Antibody side chains at the surface of a DnaJ C-terminal domain-containing protein

The surface covered by this antibody Fv has three parts: one face of a helix, a polar loop that runs into a short strand, and a separate stretch of strand and turn bearing valine and tryptophan side chains. The target is a chaperone DnaJ C-terminal domain-containing protein.

Target sequence: MKFQAKVHTPMYDHNDKKYIRLVIPENCVQIIQRMHINKTHLIQNERVDNPLDGHILTVKVPFRYRRVMCEVRGRPMQSLIKDDEVEVTADFKGVWNVGGYSGYSWVLLSASCNS

Starting antibody: VH: EVQLVESGGGLVQPGGSLRLSCAASGFTISDYKMNWVRQAPGKGLEWVGEIVSLNKLTTTHYAESVKGRFTISRDDSKNSLYLQMNSLKTEDTAVYYCARWGGVKPRKPRPPPEPGPWGQGTTVTVSS VL: DIVMTQTPLSLSVTPGQPASISCKSSQSLVNDLGSIYLNWVLQKPGQSPQRLIYEASNRFSGVPDRFSGSGSGTDFTLKISRVEAEDVGVYYCMQNLEPKTFGQGTKLEIK

This is the structural model for those sequences.
Amino acid sequence: MKFQAKVHTPMYDHNDKKYIRLVIPENCVQIIQRMHINKTHLIQNERVDNPLDGHILTVKVPFRYRRVMCEVRGRPMQSLIKDDEVEVTADFKGVWNVGGYSGYSWVLLSASCNS
Amino acid sequence: EVQLVESGGGLVQPGGSLRLSCAASGFTISDYKMNWVRQAPGKGLEWVGEIVSLNKLTTTHYAESVKGRFTISRDDSKNSLYLQMNSLKTEDTAVYYCARWGGVKPRKPRPPPEPGPWGQGTTVTVSS
Amino acid sequence: DIVMTQTPLSLSVTPGQPASISCKSSQSLVNDLGSIYLNWVLQKPGQSPQRLIYEASNRFSGVPDRFSGSGSGTDFTLKISRVEAEDVGVYYCMQNLEPKTFGQGTKLEIK
């Protein structure tokens, strides 16, 4: 899924993974909502971590060997701050269920970070 | 305390209709996936269907044996789940349970999960 | 639909002895992210059903540790290490992929 976004929350750490939060267009919100509801039958647990909050999507950034592992064009992901514009391709990986929690997984495939 | 209470069961003729209700207390029904499960006399459990809402969208799923005849709905203002049963068959004779099975609400710290509640059941008899 | 097959359909066990129930699914219950969609449900005499095990091997809160689940793919097992009188009832395996389906049930009795 490819879209234009603004950085809401710059790249950060959570549970030894890297994430970024993006403000996404309304049409993308509607599409993502439908993608999530179509997979709710796979939610096993009562505590659900939903990466979509209004227009804000939380996306996992592949990070290994101290670097971003997906394709990045222009500025480094690490240089992005709030309200910077970025074009991203993100992939919906589906529903995860771990440790009594469930959620929806979005992973960054590529980013074009304008200057 | 968390409770589910089914009502609306009874005797109905084949081809008839009946509406079951499930009143929830102690939790908000729209924060969870809600299910209907039935048990014919002397038989095992059979899943009937589910309803869930996520981001103001609502979806339902049904077992093939009831698809097109049964409809699950929810009234959030009454915190209640419903099962509308149409074109009833003798094979639909069962105790009907509502059950909480999965969620949509934000996470909390990790205790071992508690099982979701089941109601006590309501009996539907389809007989001439 | 995913067919769930339980064996045996009936068990008679002396108190303090172990019990084992097998469940086979007609297709894999493991998704691409490694989640296992297999549950065990107990219905005690005269009571509503209750979930015991989720994700094949995880006990819900309040379930005694003498209950253990194992398996992956299509083959699953519920074991009770030492059966007690309160364990009497019908045990169902259940898959919660789409659509949800139950096994036939295994009636556990004390002899």

All structures and statements about binding here come from computation, not experiment. Residues are numbered sequentially along each chain, without an antibody numbering scheme.

In the starting model, CDR-H2 lies against the target helix from Q33 to T40. CDR-H3 follows target N45 to V48, with heavy R100 forming a salt bridge to target E46. The light chain reaches from target H41 and Q44 across to the strand around W96 and N97. Each mutant is compared with the template, the best design so far, and its mutations are kept only if it improves on that template.

In heavy S53W/light K100D, predicted affinity decreases. Heavy S53 only grazes target I37 in the template, as light K100 does target H41. The mutant cannot be placed reliably, so the added bulk and the charge reversal both remain possible causes.

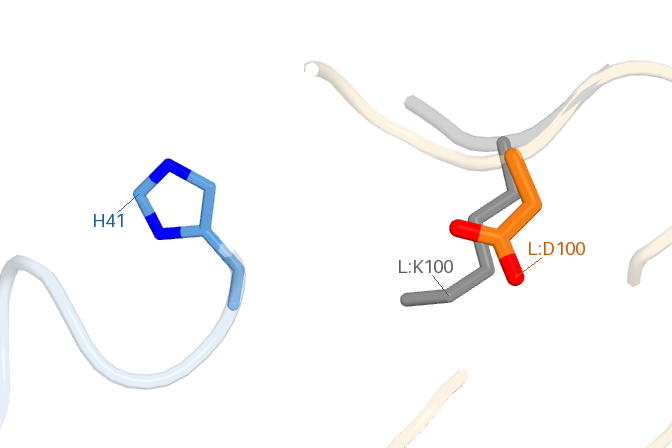
Light K100D is overlaid on the template pose near target H41, with the old side chain gray, the new one orange and target residues blue. Throughout, dashed lines are the polar contacts of just the one model drawn; the discussion ignores those that don't recur across predictions.

Heavy K33D/N55D also lowers predicted affinity. In the template, heavy K33 hydrogen bonds to the backbone of target T40, H41 and I43, while heavy N55 rests against target Q33. The new geometry is uncertain, but lysine suits the exposed carbonyls at a helix end, and a short, negative aspartate would be a poor substitute. Either mutation could contribute.

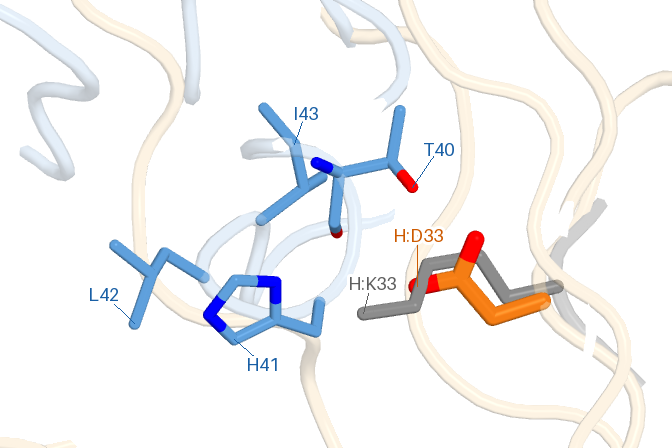
Heavy K33D is overlaid on the template pose beside target T40, H41, L42 and I43.

With heavy P109D/light N96G, predicted affinity increases. Heavy 109 loses its backbone hydrogen bond to target Y101, and light 96 gives up its hydrogen bond and packing with target Q44. Elsewhere, heavy R110 leaves target Y101 and light S35 loses a bond to the target N97 side chain, while light L33 gains contact with target V95 and light E55 bonds to the target G99 backbone. The interface may settle more favorably, although the contacts do not clearly explain the gain. This mutant becomes the template.

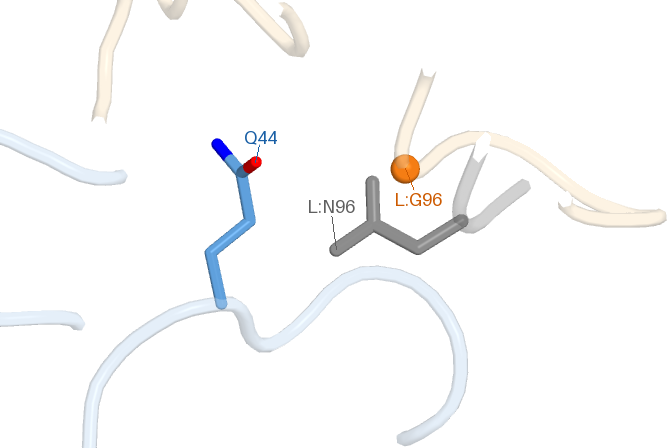
Light N96G is shown beside target Q44.

Light S35D/Y54R decreases predicted affinity. Light S35 normally hydrogen bonds to the backbone of target N97, and the framework residue light Y54 lies against target G100. No dependable pose emerges for the mutant. Charged groups may fit poorly so near the target backbone, and aspartate lacks serine's hydroxyl donor.

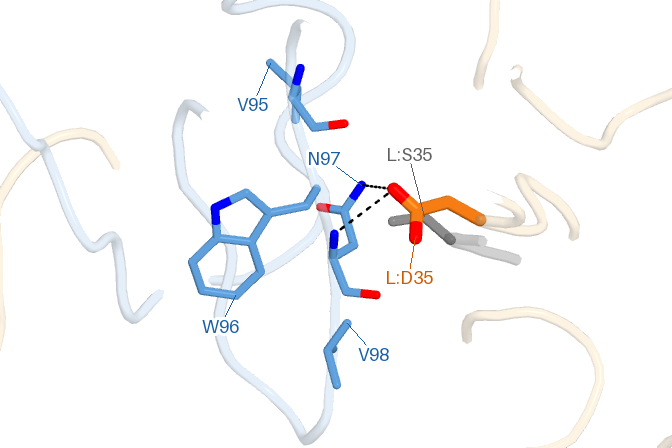
Light S35D is shown with target V95, W96, N97 and V98.

Heavy S53T/L57F leaves predicted affinity about the same. Heavy T53 makes no persistent contact. Heavy F57 covers target Q33 and I37 as leucine does but loses R34, and heavy R110 regains contact with target Y101. This helix face appears to accept an aromatic ring without rewarding it, so the template is retained.

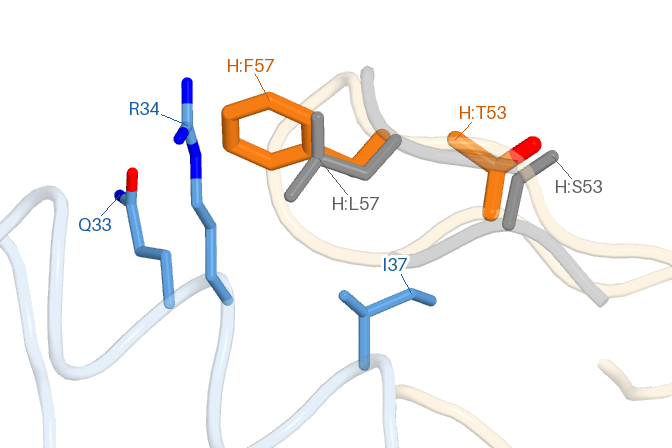
Heavy L57F and S53T are shown with target Q33, R34 and I37.

Light E55Y causes a large decrease in predicted affinity. The template glutamate, in CDR-L2, hydrogen bonds to target N45 and the backbone of G99 while lying against N97 and V98, thereby linking two segments of the target. The tyrosine mutant has no reliable pose. Its rigid, neutral ring probably cannot reproduce the carboxylate's hydrogen bonds in the same space.

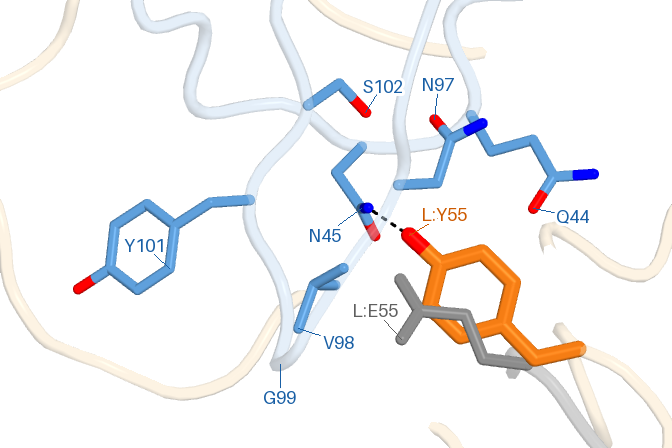
Light E55Y is shown among target Q44, N45, N97, V98, G99, Y101 and S102.

For heavy E50Q/light I36H, predicted affinity is essentially unchanged. Heavy Q50 touches target H41 more lightly than the glutamate does, and heavy R110 again meets target Y101. Light 36 keeps its hydrogen bond to target Q44. That bond uses the antibody's backbone, which may explain why the side chain can vary.

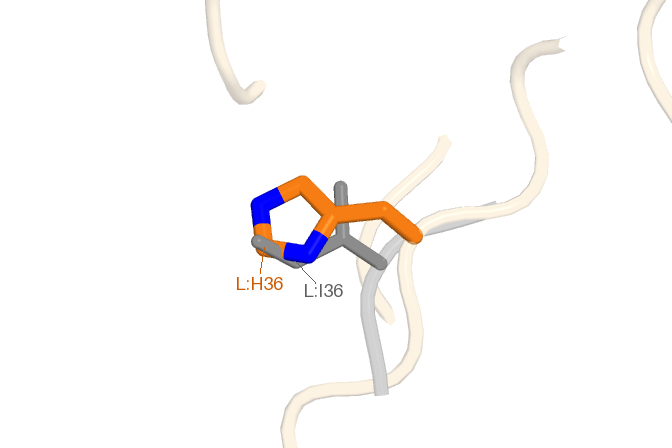
Light I36H is shown with no target residue near enough to draw.

Light N31Q/Y37N likewise holds predicted affinity about level. Light 31 trades a hydrogen bond to the target V95 backbone for packing against target L42. Shortening light Y37 preserves contact with target Q44 but removes hydrogen bonds to N97 and the L42 backbone. Heavy E50 and H61 also lose target H41, and heavy R110 loses target R47. The contacts do not explain why these losses cost so little.

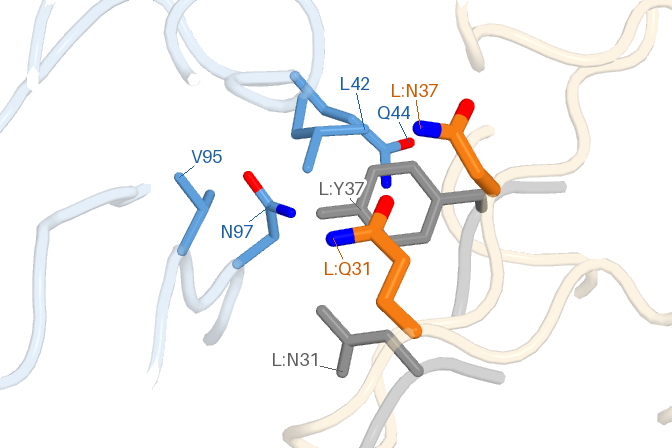
Light Y37N and N31Q are shown with target L42, Q44, V95 and N97.

In heavy W101Q/G116N, predicted affinity decreases sharply. These CDR-H3 residues only brush the target in the template, heavy W101 at target Q44 and heavy G116 at target E46, and the mutant's placement is unresolved. Such light contact hardly accounts for the result. The tryptophan's bulk or the glycine's backbone freedom may instead support the shape of the loop.

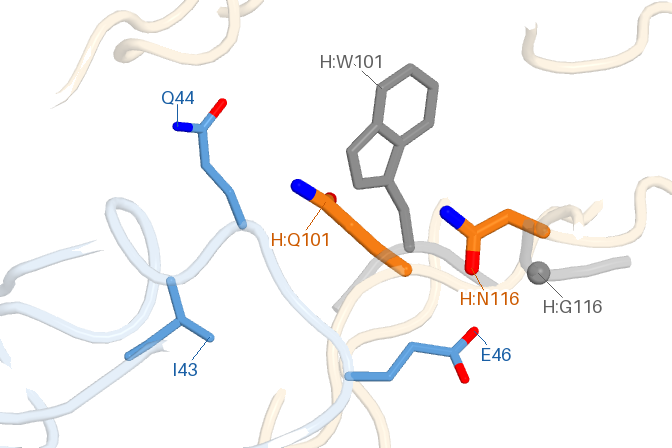
Heavy W101Q and G116N are shown near target I43, Q44 and E46.

Heavy G103K reduces predicted affinity. The glycine forms a backbone-to-backbone hydrogen bond with target N45, which requires the chains to approach closely. Lysine may crowd that approach or disfavor the necessary backbone angles, though the mutant is not modelled confidently enough to tell.

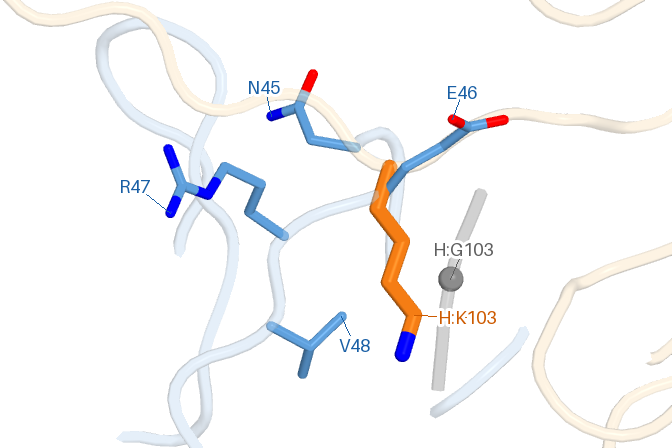
Heavy G103K is overlaid on the template pose beside target N45, E46, R47 and V48.

With heavy S53M/L57M, predicted affinity scarcely moves. Heavy M53 finds no steady partner, while heavy M57 keeps leucine's contacts with target Q33, R34 and I37. Heavy R110 shifts from target R47 to Y101. Together with the phenylalanine mutant, this suggests that heavy 57 accepts hydrophobic side chains of several shapes.

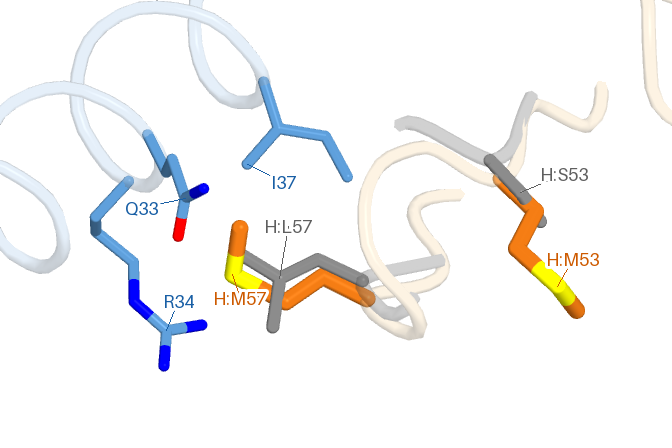
Heavy L57M and S53M are shown with target Q33, R34 and I37.

Heavy G102L/light L33A produces a steep decrease in predicted affinity. In the template, heavy G102 skims target Q44, N45 and E46, and light L33 spreads over target K93 to W96. The mutant yields no trustworthy pose. Leucine could crowd the polar loop, and alanine could leave the strand uncovered, but the pair does not separate these effects.

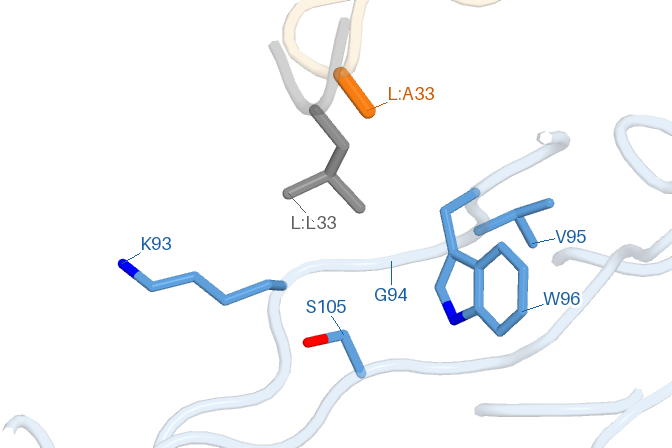
Light L33A is shown with target K93, G94, V95, W96 and S105.

Light L33Q alone makes little difference to predicted affinity. The glutamine still lies against target K93 and W96, and it exchanges contact with G94 and V95 for a hydrogen bond to the K93 backbone. Heavy R110 again moves from target R47 to Y101. A polar side chain of sufficient reach apparently serves as well as leucine, which stays in the template.

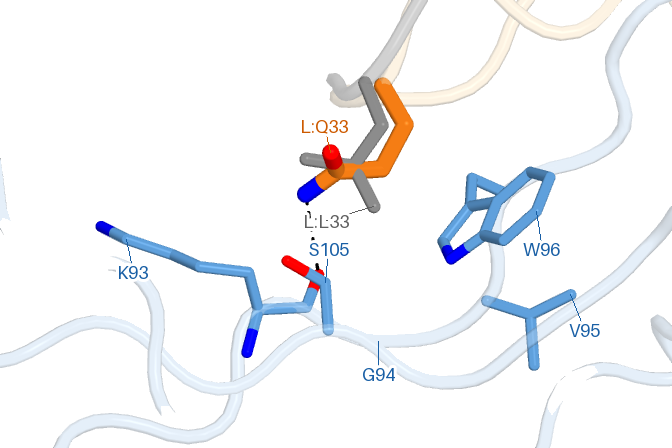
Light L33Q is shown with target K93, G94, V95, W96 and S105.

Heavy Y32H/P106Y gives about the same predicted affinity as the template. Heavy H32 replaces packing against target E46 with a hydrogen bond. Heavy Y106 contacts target V48 and D49 and pairs its backbone with that of V48, which the proline only grazes. The heavy G102 backbone also bonds to target E46, while heavy R110 loses target R47. The added contacts bring no net benefit, perhaps because new hydrogen bonds must displace bonds to water.

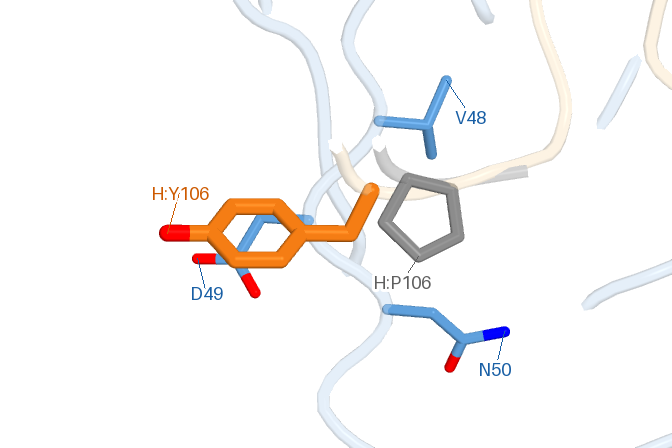
Heavy P106Y is shown beside target V48, D49 and N50.

Heavy D109T/light I36Q increases predicted affinity. Heavy T109 lightly touches target R47, whereas the aspartate has no steady contact, and light Q36 keeps the backbone hydrogen bond to target Q44. Heavy P106 settles against target V48 as heavy R110 loses its packing with target R47. A small adjustment of CDR-H3 may help, but neither mutation can be credited alone. Both enter the template.

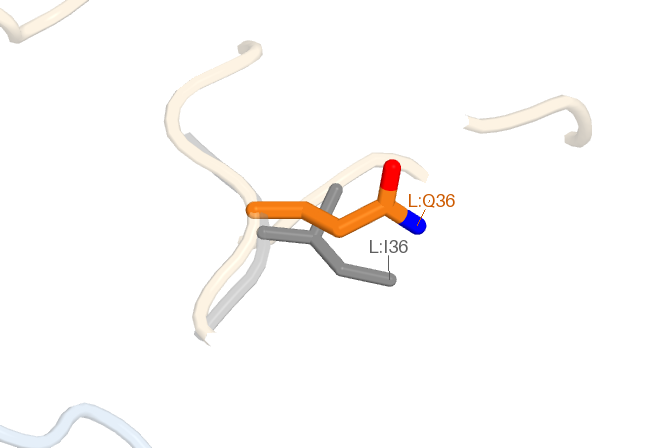
Light I36Q is shown with no target residue close enough to include.

With heavy P111G, predicted affinity increases greatly. The proline rests against target R47, whereas the glycine hydrogen bonds to it through its backbone. Heavy T109 now also bonds to target R47, and light E55 adds a bond to the target G100 backbone, although heavy K33 loses its packing against target I43. Removing the proline ring plausibly frees CDR-H3 to turn polar groups toward the arginine. The mutation is carried forward.

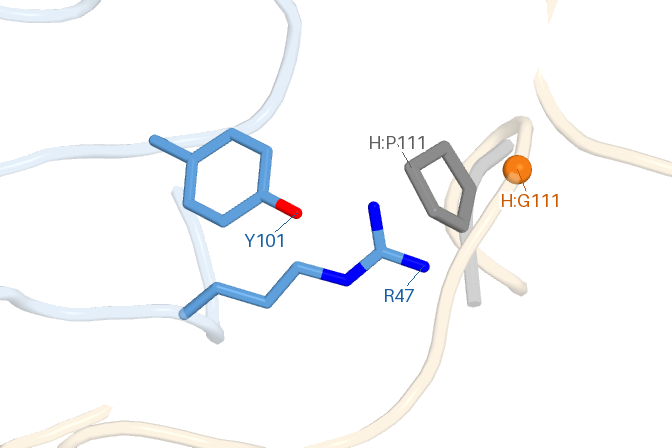
Heavy P111G is shown with target R47 and Y101.

For heavy R107Y/R110S, predicted affinity decreases. Heavy Y107 lies against target E46 and R47 as the arginine does, heavy 110 remains in marginal contact with target R47, and heavy P113 gains contact there. These contacts do not explain the decrease. Losing positive charge near target E46 is one possible cause, and neither mutation is kept.

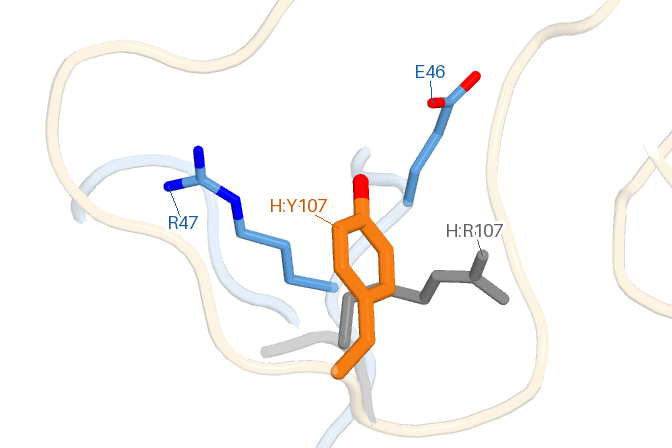
Heavy R107Y is shown beside target E46 and R47.

The best design overall carries heavy P109T/P111G and light I36Q/N96G relative to the start. Its predicted affinity is far higher, and its interface is modelled with confidence.

Final antibody: VH: EVQLVESGGGLVQPGGSLRLSCAASGFTISDYKMNWVRQAPGKGLEWVGEIVSLNKLTTTHYAESVKGRFTISRDDSKNSLYLQMNSLKTEDTAVYYCARWGGVKPRKTRGPPEPGPWGQGTTVTVSS VL: DIVMTQTPLSLSVTPGQPASISCKSSQSLVNDLGSQYLNWVLQKPGQSPQRLIYEASNRFSGVPDRFSGSGSGTDFTLKISRVEAEDVGVYYCMQGLEPKTFGQGTKLEIK

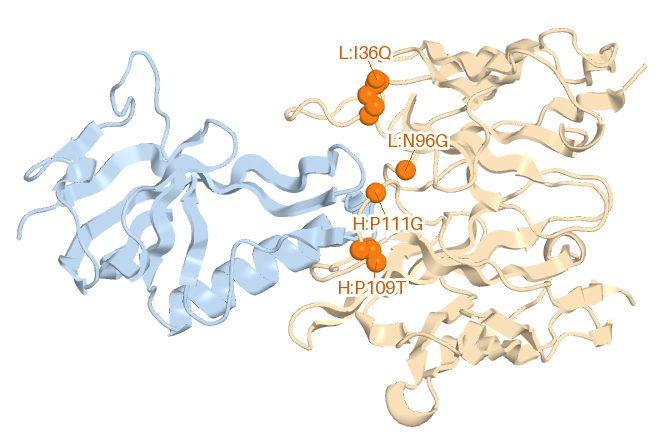
The whole final complex shows the target in pale blue and the antibody in pale orange, with side chains that differ from the start as orange spheres.

On the target helix, the predictions favor a hydrophobic CDR-H2 face, with heavy L54 beside leucine, methionine or phenylalanine at heavy 57, and a positive donor, heavy K33, at the helix end. Along the target strand and turn from K93 to G100, they favor a side chain with the reach of leucine or glutamine at light 33, the existing light S35 and Y54, and especially the carboxylate of light E55. At target N45 to V48, the favored CDR-H3 approaches closely through glycines at heavy 102 and 103, keeps heavy R100 and R107 near target E46, and offers target R47 the hydroxyl of heavy T109 and the flexible backbone of heavy G111.

The single mutants argue against tyrosine at light 55, lysine at heavy 103 and proline at heavy 111. With less certainty, the paired mutants caution against aspartate where heavy K33 or light S35 meets the target backbone, against shrinking light 33 or enlarging heavy 102, and against replacing heavy W101 and G116 or the arginines at heavy 107 and 110.